Shaping a nanobody against an OmpR family response regulator

The starting design is a nanobody set against a helical face, and the adjoining loops, of a DNA-binding response regulator of the OmpR family from Hyphomicrobiales. All structures and binding outcomes here are computed, not measured.

Target sequence: MPNTLQNLNILIVEDEVITAMDVAATVEYAGGTVLGPCNSVQDALDLIEHNTIHAAILDVNLRDGDVWPLLERLRAHGIFVIVYSSAGLPKEMTKRHPGLSFFHKPMPHAVLARALINAF

Starting nanobody: QVQLQESGGGLVQAGGSLRLSCAASGQTDSIRFTGWFRQAPGKEREFVALIWSSGVSTYYADSVQGRFTISRDNAETTVYLQMNSLKPEDTAVYYCAADPYERGRGPTWVDYWGQGTQVTVSS

Folding the sequences together gives this model.
């Protein structure tokens, strides 16, 4: 059983600066490599285009657009996605993405790190 | 160790502009992000702007969004804060900080802070 995120590239998409720092620190303390953090859908798409990504942590509350097309692109590429949000998922999105990992803010760092580690 | 030196502060009339610089020296390769914070007399220090080392992501406090721009030079050793449309409420000591994060458990991110530069905006 792996105990770390070593050799894993984790994309972080989050527009609130304190949360972005917290999640980035969580990934690094578990040994992972942070891509981003980025605060826009376009920046996330650019990172996806130019990098190998093993997992992503997405906030649904982005200022520049709808994160749901980004979620669909990541899942189509087999990338493990955690949605990390202070808001709930819309019921339609829960139906379209059964089994989607969702964590409500705030979450202890260890729980978020464990969820990532358990996916690999 | 990292050392940070701010410059570019001064007195400016409301509506004017200033550009602050933060020069980093020492073991700068491990810095993840650089930010600007400010503290007015009698107030707590508050976040202004932050840029991640990749140069892709910038973050701004709501009070400065659209007026201030954070950027960095090609060598990634100097970070700038361009401040436009200045208001008397922007009067403060402005601090540059590298990796200003104090919440971690386990391996600790070490933060570094400059000495501060005064910005005074007169009506």
């Amino acid at each position: 059983m792996p105990n770390t995120l070593q050799n894993l590239n984790i994309l972080i998409v989050e527009d609130e600066v304190i949360t972005a720092m917290d999640v980035a620190a969580t990934v690094e303390y578990a040994g992972g490599t942070v891509l981003g953090p980025c605060n826009s859908v376009q920046d996330a798409l650019d990172l996806i285009e130019h990098n190998t990504i093993h997992a992503a942590i997405l906030d649904v509350n982005l200022r520049d657009g709808d994160v749901w097309p980004l979620l669909e692109r990541l899942r189509a590429h087999g990338i493990f996605v955690i949605v990390y949000s202070s808001a709930g998922l819309p019921k339609e999105m829960t139906k379209r993405h059964p089994g989607l990992s969702f964590f409500h803010k705030p979450m202890p760092h260890a729980v978020l790190a464990r969820a990532l580690i358990n996916a690999f | 160790q990292v050392q940070l030196q701010e410059s570019g502060g001064g007195l400016v009339q409301a509506g004017g502009s200033l550009r602050l610089s933060c020069a980093a020296s020492g073991q700068t390769d491990s810095i993840r992000f650089t930010g600007w914070f400010r503290q007015a007399p009698g107030k707590e220090r508050e976040f202004v702007a932050l840029i991640w080392s990749s140069g892709v992501s910038t973050y701004y406090a709501d009070s400065v969004q659209g007026r201030f721009t954070i950027s960095r030079d090609n060598a990634e050793t100097t970070v700038y804060l361009q401040m436009n449309s200045l208001k008397p409420e922007d009067t403060a000591v402005y601090y540059c900080a590298a990796d200003p994060y104090e919440r971690g458990r386990g391996p600790t991110w070490v933060d570094y802070w400059g000495q501060g530069t005064q910005v005074t905006v007169s009506s």

Numbering runs sequentially along each chain, without an antibody scheme. The binder's CDR3 and CDR1 cover the target helix from Met21 to Tyr29, with CDR1's Arg32 forming a salt bridge to target Glu28. Framework Phe47 rests on target Val17, and CDR2 reaches the loops around target Glu14 and Pro37. Each trial substitutes binder residues in the best design so far, called the parent.

Problem: Would dropping Pro107Phe mean missing a better binder?

Solution: No, predicted binding declines sharply. In the parent, this CDR3 proline lies against target Tyr29, while the variant finds no reliable placement. Proline's small, rigid ring may shape the loop in a way phenylalanine cannot.

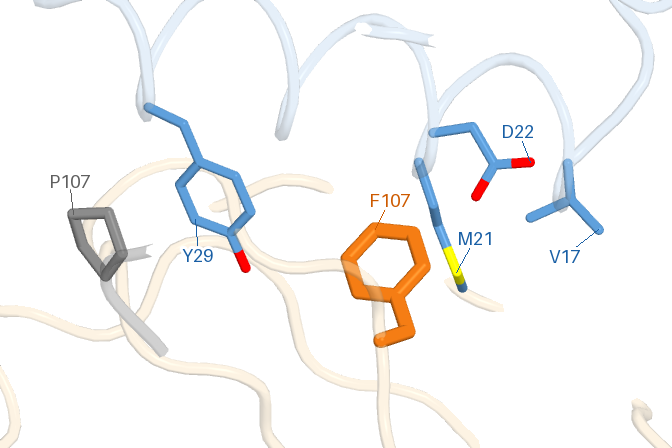
Pro107Phe near target Met21, Asp22 and Tyr29, with the old side chain gray, the new one orange and target residues blue. Here and below, any dashes link polar atoms that lie close in one sampled model; the text goes by what most predictions agree on, which may be fewer bonds.

Problem: True or false: Arg103Pro with Arg105Pro changes binding very little.

Solution: False, modelled binding deteriorates greatly. In CDR3, Arg103 forms a salt bridge with target Asp22, while Arg105 has no lasting contact. The variant's position is uncertain, perhaps because prolines remove positive charge and constrain the loop.

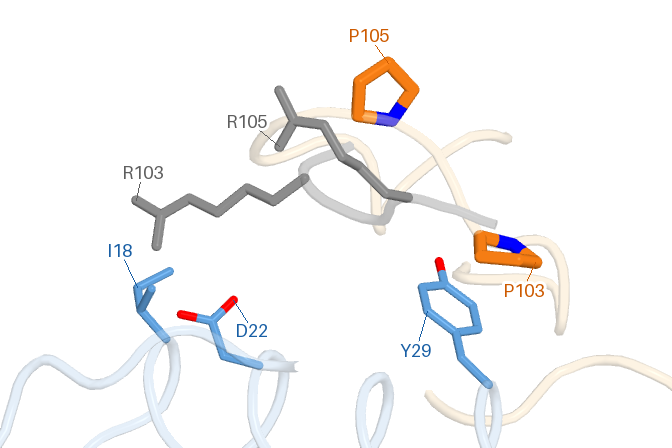
Arg103Pro and Arg105Pro near target Ile18, Asp22 and Tyr29.

Problem: What is the binding outcome of Arg105Pro with Trp109Tyr?

Solution: A large predicted reduction. The binder's Trp109, in CDR3, covers target Ala24, Ala25 and Glu28 and hydrogen-bonds to Glu28, whereas tyrosine meets Met21 instead. Pro105 reaches target Tyr29, but the binder's Tyr101 lets go of Met21 and Asp22. The new contacts seem a poor exchange.

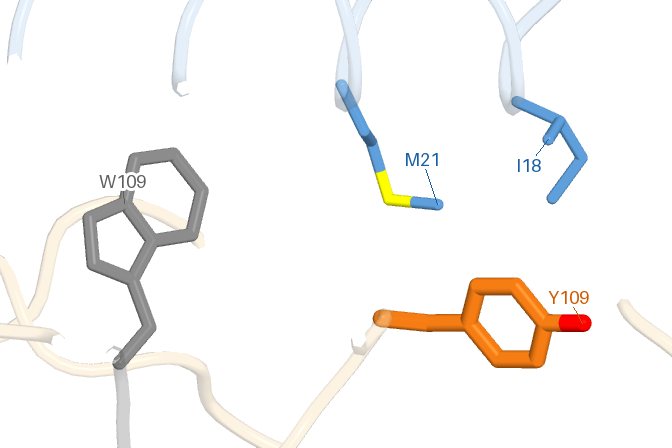
Trp109Tyr near target Ile18 and Met21.

Problem: Would Asp99Tyr with Trp109Tyr bind less well than the parent?

Solution: Yes, it is expected to bind much less well. Asp99, in CDR3, has no stable target contact to lose, but Trp109 does, and the variant cannot be placed confidently. Losing the broad indole ring is a plausible, unproven cause.

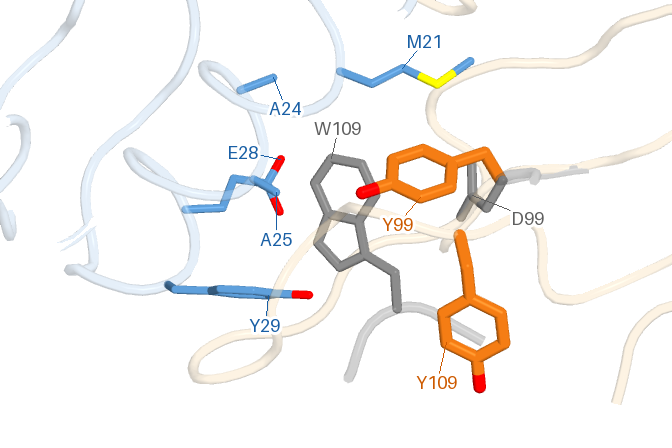
Asp99Tyr and Trp109Tyr near target Met21, Ala24, Ala25 and Glu28.

Problem: How should Thr108Ser rank against the parent?

Solution: Below it in predicted binding. Neither side chain at this CDR3 position holds on to the target, so contacts do not explain the decline.

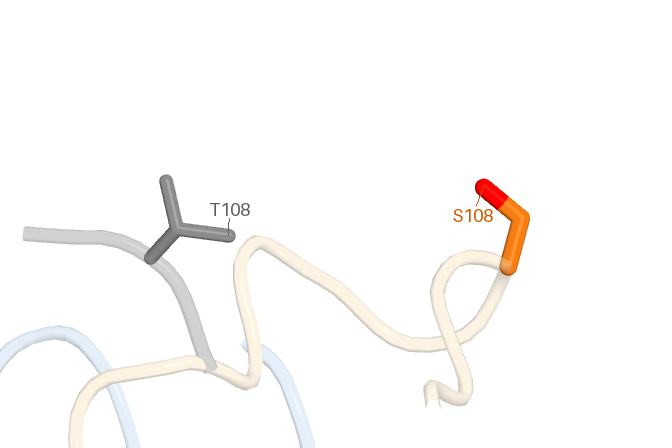
Thr108Ser, with no target residue close enough to draw.

Problem: Would skipping Pro100Val with Tyr101Leu mean overlooking a better binder?

Solution: No, computed binding declines. In CDR3, Pro100 only grazes target Met21, and valine makes no regular contact. Tyr101 lies over target Met21, Asp22 and Ala25 and hydrogen-bonds to Asp22, while leucine, lacking a hydroxyl, sits against Glu28. The binder's Trp109 also trades its packing on Ala24, Ala25 and Glu28 for Met21, which may add to the cost.

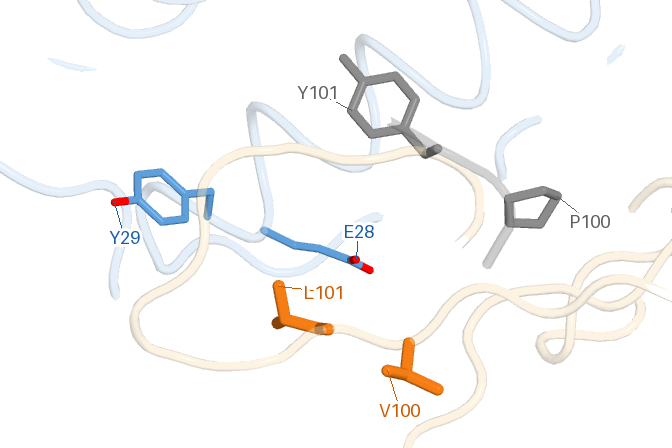
Pro100Val and Tyr101Leu near target Glu28 and Tyr29.

Problem: True or false: Ser57Gly with Tyr101Phe leaves binding much the same.

Solution: False, predicted binding deteriorates. Ser57, in CDR2, hydrogen-bonds to the backbone of target Pro37, whereas glycine only brushes Pro37 and Cys38. Phe101 moves to target Ala24, Ala25 and Glu28 as the binder shifts, and Trp109 exchanges packing on Ala24 and Glu28 for Met21. Either missing hydroxyl could matter.

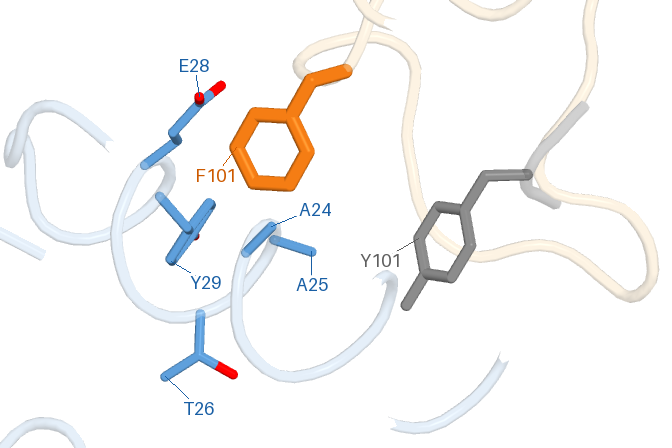
Tyr101Phe near target Ala24, Ala25 and Glu28.

Problem: What does Trp52Val do to binding?

Solution: It brings a large predicted reduction. This CDR2 tryptophan spans target Met21, Ala24 and Pro37, and valine reaches only Pro37. The binder shifts, its Phe33 gaining Pro37 and its Trp109 losing Ala24. In this parent, the smaller side chain seems to leave the helix poorly covered.

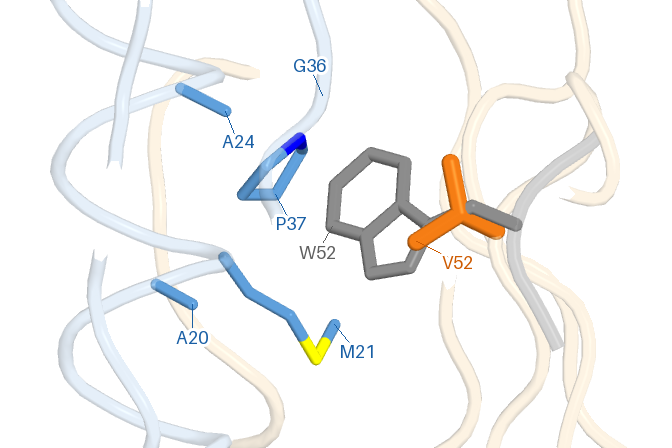
Trp52Val near target Met21, Ala24 and Pro37.

Problem: Would Val56Ile with Tyr59Ala bind less well than the parent?

Solution: Yes, far less well in the prediction. In CDR2, Val56 touches target Asp43, while Tyr59 hydrogen-bonds to the Glu14 backbone and nestles among Asp15, Glu16, Val17, Ala20 and Asn39. No dependable arrangement emerges, probably because alanine cannot fill that space.

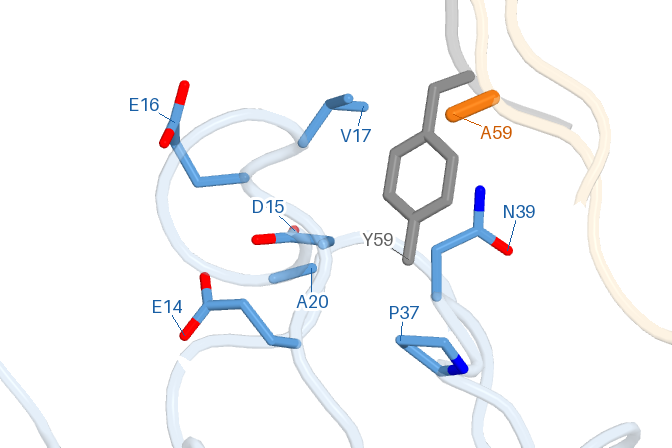
Tyr59Ala near target Glu14, Val17, Ala20 and Asn39.

Problem: Where should Arg103Pro alone rank against the parent?

Solution: Far below it in modelled binding, with no trustworthy placement. This substitution suffices to do the damage, whether by removing the salt bridge to target Asp22 or by distorting CDR3.

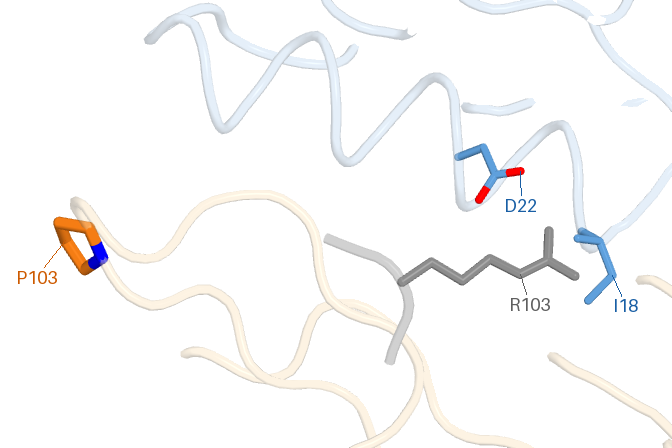
Arg103Pro near target Ile18 and Asp22.

Problem: Would dropping Asp99Tyr with Asp111Ala mean missing a better binder?

Solution: Yes, it is predicted to bind better, and becomes the parent. Neither CDR3 aspartate holds the target, nor does Ala111, but Tyr99 settles on target Met21. The binder's Trp109 gains a hydrogen bond to that residue's backbone, and Pro107 meets target His109. Tyr101 leaves target Met21 and Asp22 for Glu28, and Tyr59 loses target Glu16. Covering methionine with a ring and shedding negative charge near an acidic surface could both help. The earlier loss with Asp99Tyr may therefore reflect its partner, Trp109Tyr.

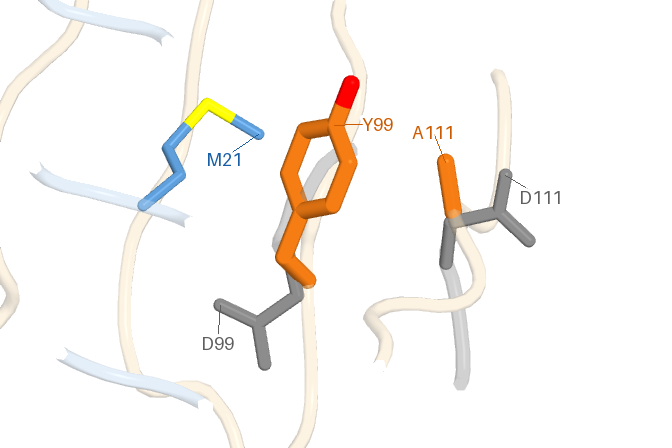
Asp99Tyr and Asp111Ala near target Met21.

Problem: True or false: Tyr59Phe with Trp109Leu changes binding very little.

Solution: False, computed binding deteriorates greatly. Phe59 still packs against target Val17, Ala20 and Asn39 but lacks the hydrogen bond to Glu14. Leu109 keeps target Met21 and Ala25, losing Ala24 and the bond to Met21's backbone. The binder's Thr58 also loses its backbone bond to target Asn39. Despite new contacts elsewhere, greasy packing apparently cannot replace these polar anchors.

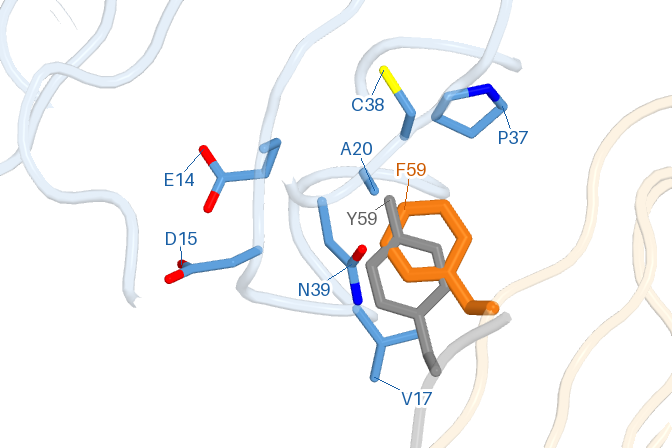
Tyr59Phe near target Glu14, Val17, Pro37 and Asn39.

Problem: What is the binding outcome of Phe33Ile with Arg103Ile?

Solution: A large predicted reduction. Ile33, in CDR1, meets target Met21 just as phenylalanine does. Arg103 only skims target Glu28 and Tyr29 in this parent, isoleucine makes no lasting contact, and the binder's Pro107 leaves target His109. These modest changes hardly explain the drop, though the lost ring or charge may contribute.

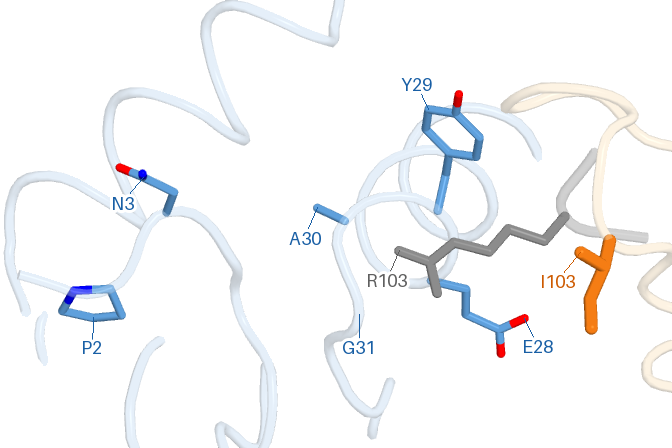
Arg103Ile near target Glu28 and Tyr29.

Problem: Would Val56Trp with Ser57Leu bind less well than the parent?

Solution: Yes, it is expected to bind much less well. Val56 scarcely reaches target Asp43, and Ser57 bonds to the Pro37 backbone. The variant has no reliable position, suggesting that bulky, greasy side chains suit this partly polar edge poorly.

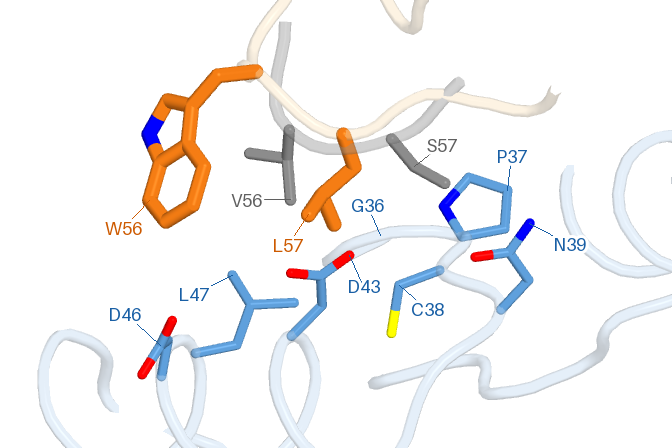
Val56Trp and Ser57Leu near target Pro37, Cys38 and Asp43.

Problem: How should Trp52Val rank against the present parent?

Solution: Above it in predicted binding, so it is carried forward. Again valine keeps only target Pro37, which the binder's Phe33 also picks up. Ser57 now packs against target Cys38 and hydrogen-bonds to Asp43 instead of Pro37. The binder's Asp62 loses its salt bridge to target Arg63, and Pro107 leaves target His109. With Tyr99 and Trp109 now covering Met21, the large ring may be dispensable, which would explain the reversal.

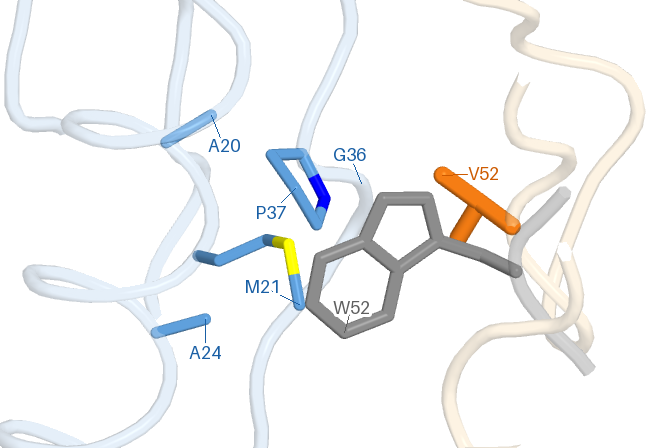
Trp52Val near target Met21, Ala24 and Pro37.

Problem: Would skipping Val56Gly with Thr108Ser mean overlooking a better binder?

Solution: Yes, modelled binding improves, making this the parent. Position 56 has no steady contact before or after, and position 108 still just brushes target Ala25. The binder's Val52 moves from target Pro37 to Gly36, which Ser54 also meets. Glycine may let CDR2 settle closer, but neither substitution is isolated here, and Thr108Ser alone lowered predicted binding earlier.

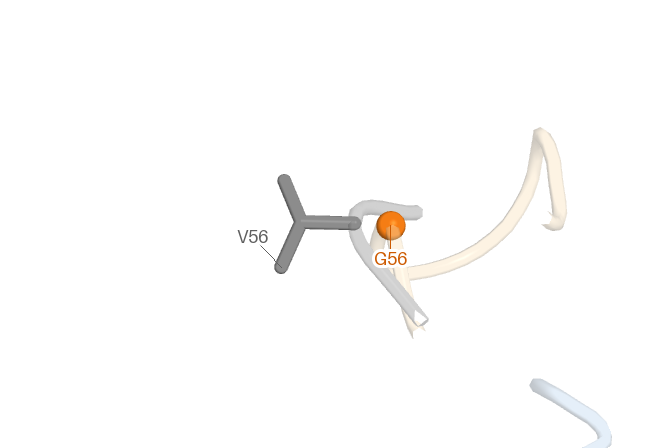
Val56Gly, with no target residue close enough to draw.

Problem: True or false: Gly55Glu with Tyr59Leu leaves binding much the same.

Solution: False, predicted binding deteriorates greatly, and the variant's placement is uncertain. Gly55, in CDR2, lies at the fringe of target Leu47, where glutamate would add bulk and charge. Leucine cannot make Tyr59's hydrogen bond to target Glu14. Either could be responsible.

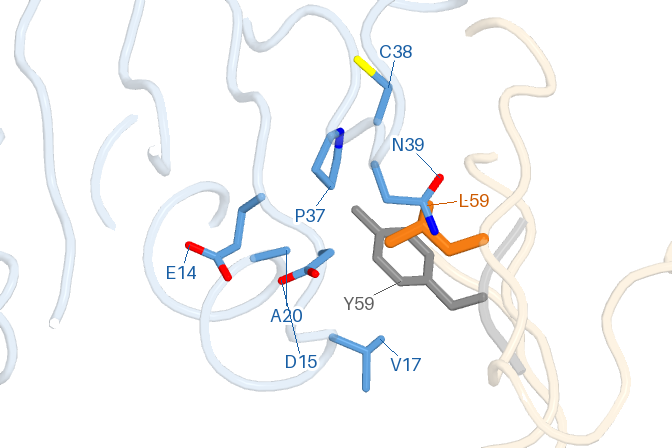
Tyr59Leu near target Glu14, Val17, Ala20 and Asn39.

Problem: What do Thr58Gln and Gly106Ile together do to binding?

Solution: They bring a large computed reduction. Gln58, in CDR2, keeps the backbone bond to target Asn39, and position 106, in CDR3, still only grazes target Tyr29. Elsewhere, the binder's Ser54 loses its hydrogen bond to target Gly36, Val52 returns to Pro37, and Arg32 stops packing on Glu28. The harm seems indirect, perhaps through altered loop shapes.

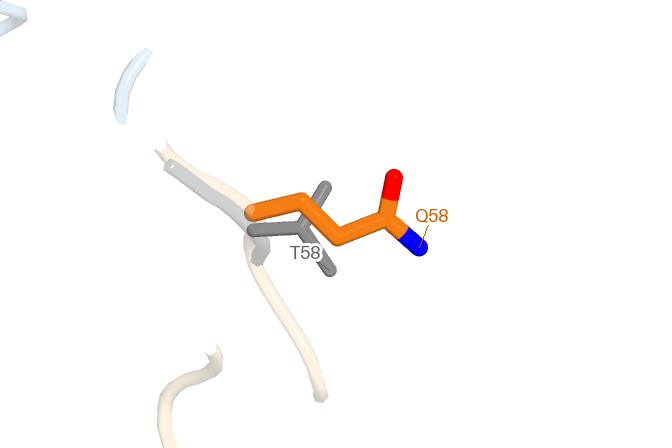
Thr58Gln, with no target residue close enough to draw.

The best design carries Trp52Val, Val56Gly, Asp99Tyr, Thr108Ser and Asp111Ala. It is predicted to bind far better than the start, with a confidently modelled interface.

Final nanobody: QVQLQESGGGLVQAGGSLRLSCAASGQTDSIRFTGWFRQAPGKEREFVALIVSSGGSTYYADSVQGRFTISRDNAETTVYLQMNSLKPEDTAVYYCAAYPYERGRGPSWVAYWGQGTQVTVSS

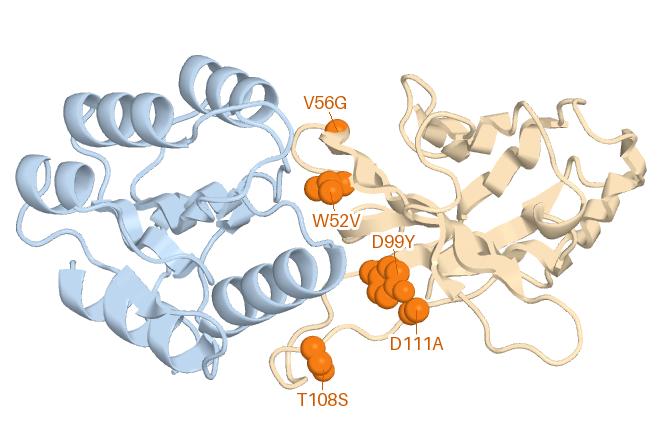
The whole final complex, with the target pale blue, the binder pale orange and side chains that differ from the start as orange spheres.

The predictions favor a binder that surrounds target Met21 with hydrophobic side chains, here Phe33, Leu50, Tyr99 and Trp109, the last also bonding to its backbone. Along the same helix, Phe47 covers target Val17, Arg32 and Tyr101 engage Glu28, and Pro107 meets Tyr29. On the target's loops they favor Tyr59's ring and hydroxyl near Glu14, Thr58's backbone bond to Asn39, and small polar residues, with Ser54 bonding to Gly36 and Ser57 to nearby Asp43. Valine at binder position 52 is favored only in the parent carrying Tyr99 and Ala111.

They disfavor Pro107Phe and Arg103Pro, each tested alone on the starting design. Replacing Tyr59 or Trp109, or adding bulk at positions 55 to 58, also looks best avoided, though that evidence comes entirely from paired substitutions.